Engineer: The target is a nitroreductase family protein from Paenibacillaceae. Its site mixes methionines and aromatic rings with charged and polar groups, so how does a binder cover the greasy parts without stranding a charge? Ours is a 64-residue minibinder.

Target sequence: MNHRSIRKFKDEKLAPFQIETIVPAAQMASSSRFMQAYSIIGLTNPALKRELREITKTPYIEENGHLFIFCADLKRFTVMGNEQEQRDMRTMLESSTVYQTAVIDASLAAQNAVLAAESLGLGAVIMGSVNKDIRRLDQMLALPEYVVPLFGIAVGVPDQQPEIKPRLPSTRPAARITATPAGHGVTSTCSN

Starting binder: GIEELIEKMDELADEIEENPDDEDLREEVYEYFKKGKKLFKKNPDNSDLGFYLFIFLLFFIRFR

Backbone model:
Amino acid sequence: MNHRSIRKFKDEKLAPFQIETIVPAAQMASSSRFMQAYSIIGLTNPALKRELREITKTPYIEENGHLFIFCADLKRFTVMGNEQEQRDMRTMLESSTVYQTAVIDASLAAQNAVLAAESLGLGAVIMGSVNKDIRRLDQMLALPEYVVPLFGIAVGVPDQQPEIKPRLPSTRPAARITATPAGHGVTSTCSN
Amino acid sequence: GIEELIEKMDELADEIEENPDDEDLREEVYEYFKKGKKLFKKNPDNSDLGFYLFIFLLFFIRFR
């Protein structure tokens, strides 16, 4: 498998079965203790995608077959249990390394999502640029406390010839697929 | 001390993940959760202890 980022996509939205293949594949990524400390949001609202394009100056954030936003999500833990357990949970989360684990787990899930998209013949690209105005992104997605956007993945039918990028020390094409063993689970897609 | 407690909690986290319905193990996890909470009051910035307390609390909520 040759990993090449695709940043230009045909005007064709992903079919539901493609999303339903990619998301579970992401969710099968290794995760510490099955915490499921991330959320995958499908951003479909055209006005929000256009605004994010203007903020990031990144055309393929709008012009894609589907856009995923990956978030660290500790909110799901803060609403579990009774009132005392919720107070204890907030204290433990605020003093722990769980956020770092959430970032790692989300990143492993993202790589699995990319591989799944590519196995379907789709192109994909991971985008850190969604964080150029994180305060605005937080507002646009109405993210609650304890949910933090990390990066996006644009997926779609390729509309470009892939470019092979040099990597050191690897000359290619061995993108080492490191499926870190861990289970994980996840939450929801967001559409507006 | 606190490092030894954290090491034991790590071992228990692995064991309970593999055997979540083992009642003796659940009791031991609960005892170490209580011990850890007392030490956490004295060491509230110990991020490793916070992590394992979170793991144990999550376990009890999910599997009660």

Analyst: All structures and effects on binding here are computed, not measured. The binder's third helix lies along target Met35, Phe77, Met80, Met89, Met92 and Val98, while salt bridges reach target Arg33, Glu85 and Asp88. Every swap is in the binder, and each candidate is compared with the best design so far.

Engineer: What happens with Phe54 to Ile and Leu57 to His?

Analyst: Predicted binding is sharply reduced. Both original residues touch target Met89, with Phe54 also reaching Met35, Phe77, Leu93 and Val98. The candidate cannot be placed reliably, so lost hydrophobic packing is only a plausible cause.

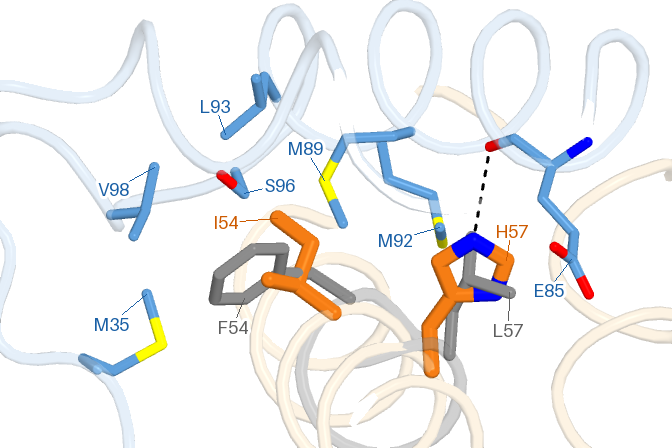
Phe54 to Ile and Leu57 to His near target Met89 and Met92, with old side chains gray, new ones orange and target residues blue. In every panel, a dashed line is a polar contact in that particular model; the text follows the consensus of the predictions, so the two can differ.

Engineer: And Ser47 to Met with Arg64 to Ser?

Analyst: That reduces predicted binding. Met47 gains contact with target Ser95 and Ser96 and a backbone hydrogen bond to Thr97, but Ser64 gives up the salt bridge to Glu85, which may matter more.

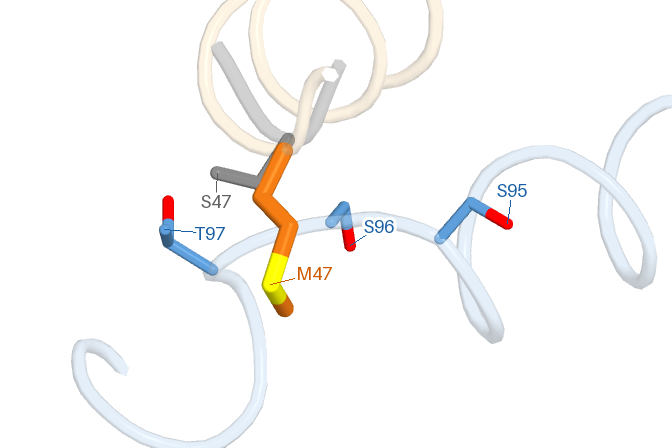
Ser47 to Met beside target Ser95, Ser96 and Thr97.

Engineer: How about Phe33 to Tyr and Arg62 to Pro?

Analyst: Predicted binding is reduced. Either ring at 33 meets target Met92. Pro62 loses arginine's hydrogen bond to the target Phe34 backbone, and binder Arg64 loses its salt bridge, perhaps because proline distorts the helix end.

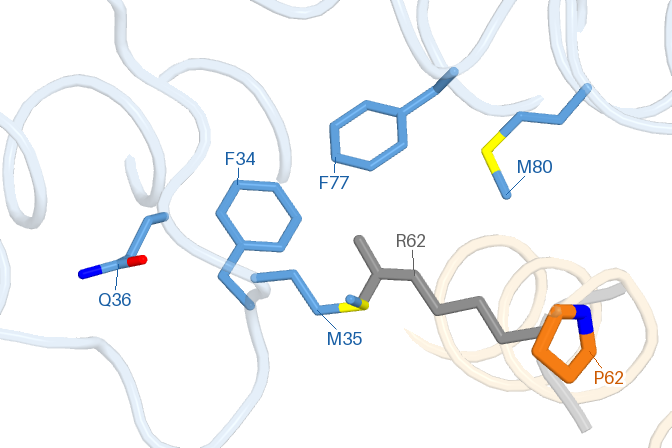
Arg62 to Pro near target Phe34 and Met80.

Engineer: Suppose we take Phe40 to Trp, Gly50 to Lys and Phe51 to Tyr.

Analyst: Predicted binding is improved, making this the best design so far. Trp40 touches target Met92 as well as Thr91. Lys50 stretches along Met92 and Ser95, which glycine only grazes, and hydrogen-bonds to the Glu94 backbone. Tyr51 keeps target Val98, adds Thr97 and Thr101, and hydrogen-bonds to Arg33. Any of these swaps could contribute.

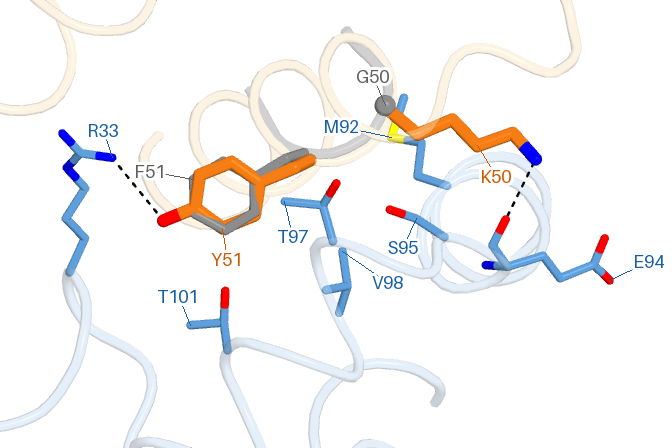
Phe51 to Tyr and Gly50 to Lys with target Arg33, Glu94, Thr97 and Val98.

Engineer: From there, Phe33 to Leu, Tyr51 to Leu and Ile61 to Arg?

Analyst: The set reduces predicted binding. Leu33 lets go of target Met92, Leu51 loses Arg33 and both threonines, and Arg61 trades nonpolar contact with Met80 for a salt bridge to Glu85. The binder also sits differently, which obscures each swap's role.

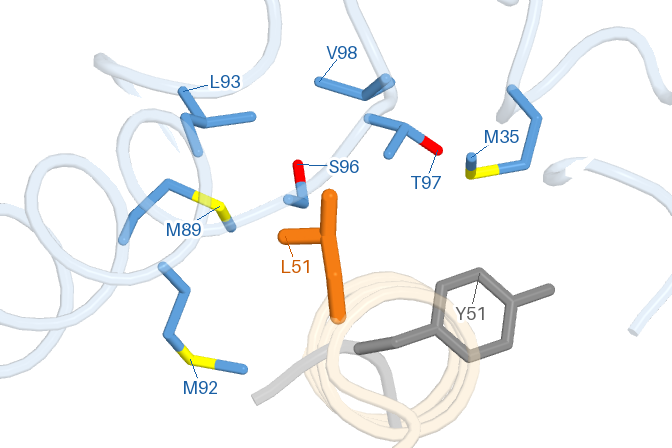
Tyr51 to Leu near target Met92, Leu93, Thr97 and Val98.

Engineer: What about Lys37 to Tyr, Tyr52 to Phe and Leu58 to Val?

Analyst: Predicted binding is greatly reduced. Tyr37 touches target Met92 but forfeits the Asp88 salt bridge. The shorter Val58 keeps target Phe77 and gains Met89, yet loses Phe34 and Met80. Position 52 only brushes the target either way, so the other swaps are likelier causes.

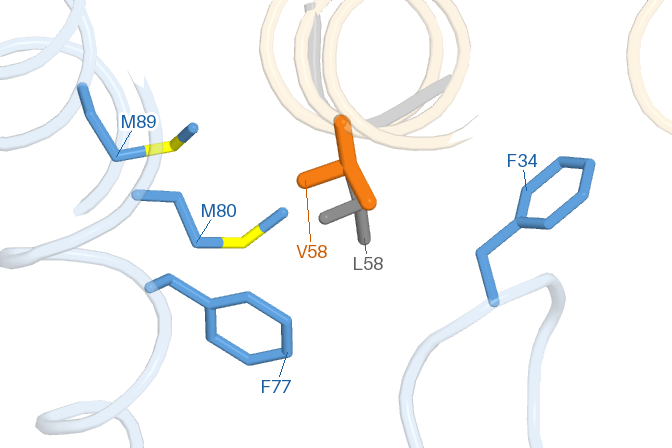
Leu58 to Val among target Phe34, Phe77, Met80 and Met89.

Engineer: Take Lys50 to Gly with Leu57 to Phe.

Analyst: Again, predicted binding is much reduced. Gly50 loses the hydrogen bond to target Glu94. Phe57 keeps leucine's partners and adds target Asp88, while binder Lys37 loses its salt bridge to that residue. The ring may crowd the pair.

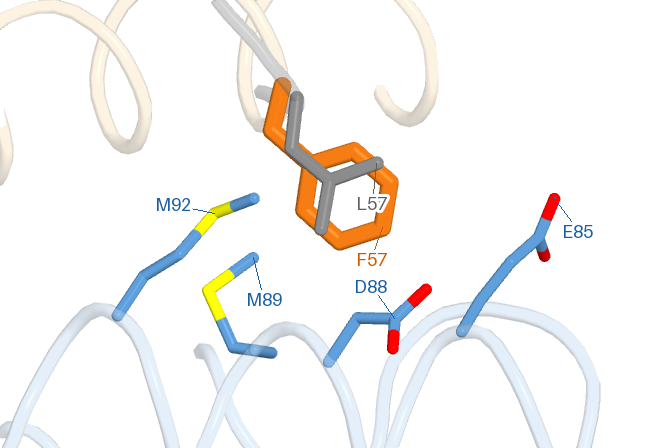
Leu57 to Phe beside target Glu85, Asp88, Met89 and Met92.

Engineer: And Phe33 to Tyr with Phe54 to Met?

Analyst: This pair improves predicted binding and becomes the best design so far. Tyr33 stays against target Met92. Met54 keeps target Met35, Met89, Met92 and Val98 but drops Phe77 and Leu93. Its flexible chain may fit more comfortably than a rigid ring, though the contacts alone don't explain the gain.

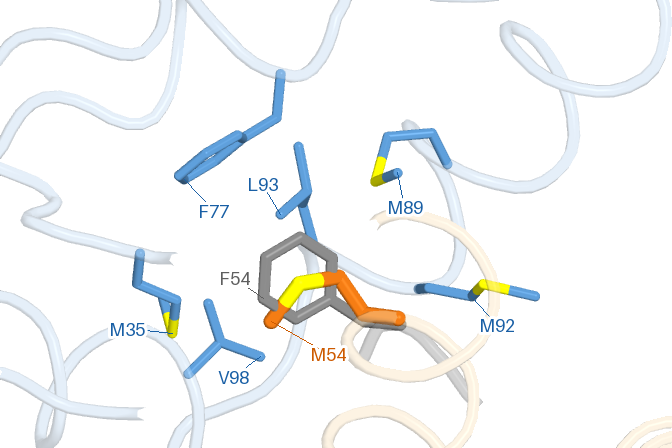
Phe54 to Met among target Met35, Met89, Met92 and Val98.

Engineer: What does Met54 to Phe with Leu58 to Gln do?

Analyst: It reduces predicted binding. Phe54 regains target Phe77 and Leu93, but Gln58 puts a polar amide against Phe34, Phe77 and Met80, probably an awkward match. Binder Ser47 and Lys50 also lose hydrogen bonds to the target backbone.

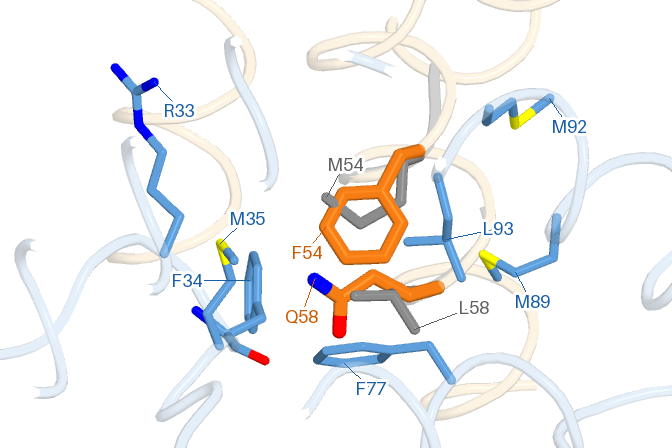
Met54 to Phe and Leu58 to Gln near target Phe34, Met35 and Phe77.

Engineer: How do Lys37 to Ala, Asp48 to Ser and Tyr51 to Ala fare?

Analyst: Predicted binding is steeply reduced. Ala37 cannot pair with target Asp88, Ser48 loses aspartate's hydrogen bond to Thr97, and Ala51 no longer reaches Val98 or Thr101. Binder Ser47 picks up a hydrogen bond to target Thr97, apparently too little compensation.

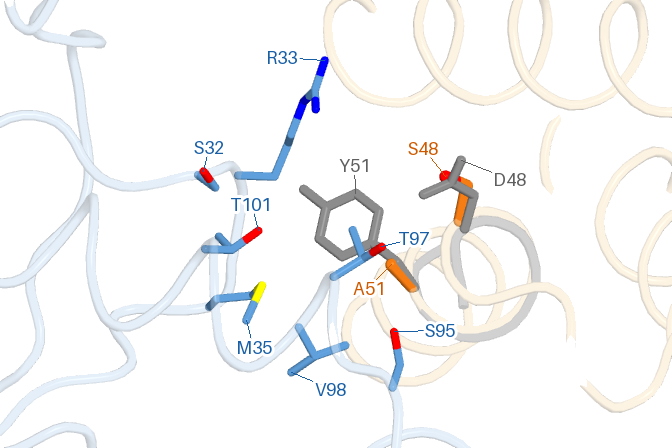
Tyr51 to Ala and Asp48 to Ser near target Thr97, Val98 and Thr101.

Engineer: Consider Met54 to Gln and Phe59 to Leu.

Analyst: Together they reduce predicted binding severely. Met54 lies among the target's methionines and Phe59 touches target Phe34, but no dependable arrangement emerges after the swaps. Burying an amide at 54 may be costly.

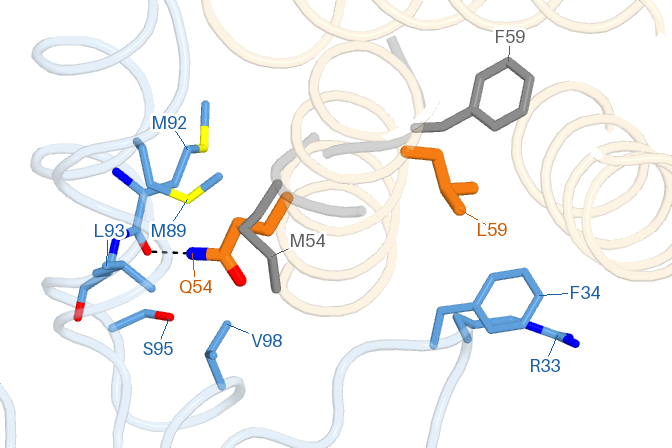
Met54 to Gln and Phe59 to Leu near target Phe34, Met89 and Met92.

Engineer: What of Asp10 to Lys, Glu17 to Asp and Leu58 to Pro?

Analyst: Predicted binding is heavily reduced, and the binder's placement is uncertain. Beforehand, Asp10 pairs with target Arg33, Glu17 touches Arg33 and Phe34, and Leu58 meets Phe77, Met80 and Met89. Lysine could repel that arginine, and proline could kink the third helix.

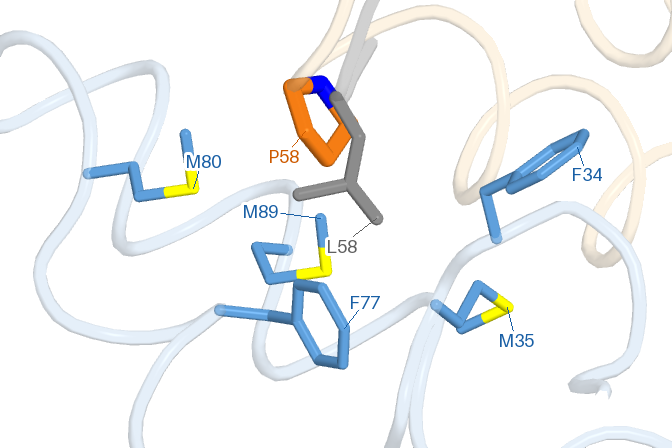
Leu58 to Pro near target Phe77, Met80 and Met89.

Engineer: And Trp40 to Leu with Leu58 to Ile?

Analyst: Here predicted binding is improved, giving a new best design so far. Leu40 leaves target Met92 and only skims Thr91. Ile58 keeps Phe77 and Met80 but loses Met89. Shedding bulk or changing the branching might ease the fit, but the contacts offer no clear reason.

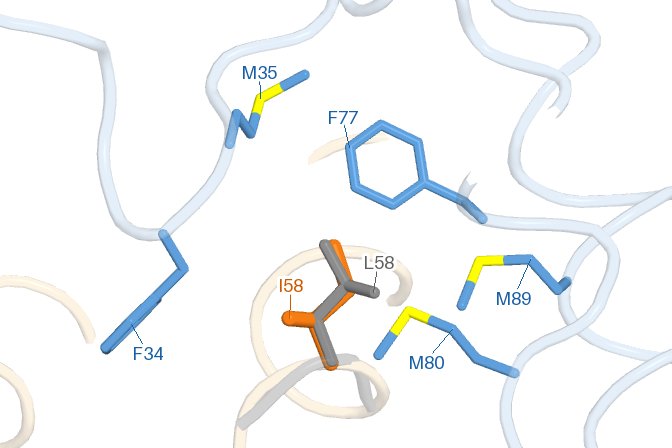
Leu58 to Ile beside target Phe77, Met80 and Met89.

Engineer: How about Met54 to Leu and Leu57 to Arg?

Analyst: Predicted binding is reduced by a wide margin. Leu54 exchanges target Met35 for Met89. Arg57 forms a salt bridge with target Glu85 but loses Met92, and its charge may sit poorly beside Met89.

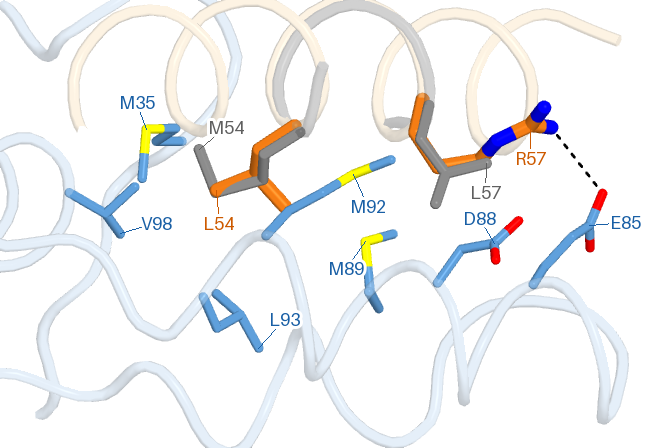
Met54 to Leu and Leu57 to Arg near target Met35, Glu85, Met89 and Met92.

Engineer: And Asp10 to Glu with Arg62 to Glu?

Analyst: Predicted binding is essentially unchanged, so neither swap is kept. Glu10 loses the salt bridge to target Arg33, and Glu62 replaces the hydrogen bond to the Phe34 backbone with contact on Met80. Those bonds look dispensable here, unless opposing effects cancel.

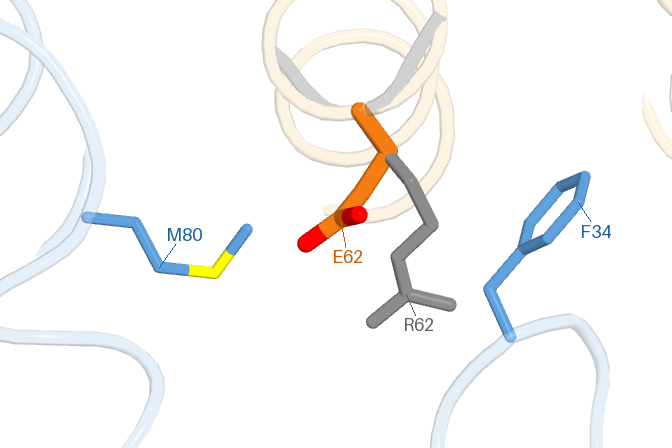
Arg62 to Glu near target Phe34 and Met80.

Engineer: Which design comes out best overall?

Analyst: The one carrying Tyr33, Leu40, Lys50, Tyr51, Met54 and Ile58. Its predicted binding is greatly improved over the start, and its modelled interface is confident.

Final binder: GIEELIEKMDELADEIEENPDDEDLREEVYEYYKKGKKLLKKNPDNSDLKYYLMIFLIFFIRFR

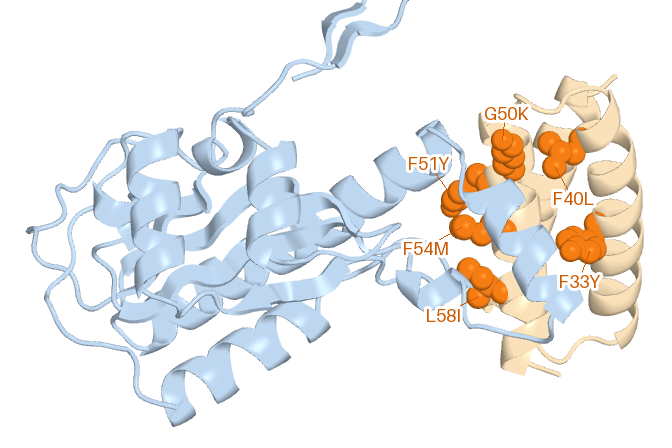
The final complex, with the target pale blue, the binder pale orange and side chains that differ from the start as orange spheres.

Engineer: So what does this target want from a binder?

Analyst: The predictions favor a nonpolar stripe on the binder's third helix: flexible Met54 against target Met35, Met92 and Val98, Leu57 against Met89, and Ile58 and Ile61 around Met80. Binder Tyr51 covers target Thr97, Val98 and Thr101, and an aromatic ring at binder position 33 meets Met92.

Around that stripe, they favor binder Lys50 reaching the target Glu94 backbone, Asp48 bonding to Thr97, Lys37 and Arg64 pairing with Asp88 and Glu85, and acidic side chains facing Arg33. They disfavor proline in the third helix, polar or charged groups in the stripe, a ring at 57, and trimming 37, 50 or 51. Since the swaps come in groups, each preference is an inference, and extra contacts alone do not ensure better predicted binding.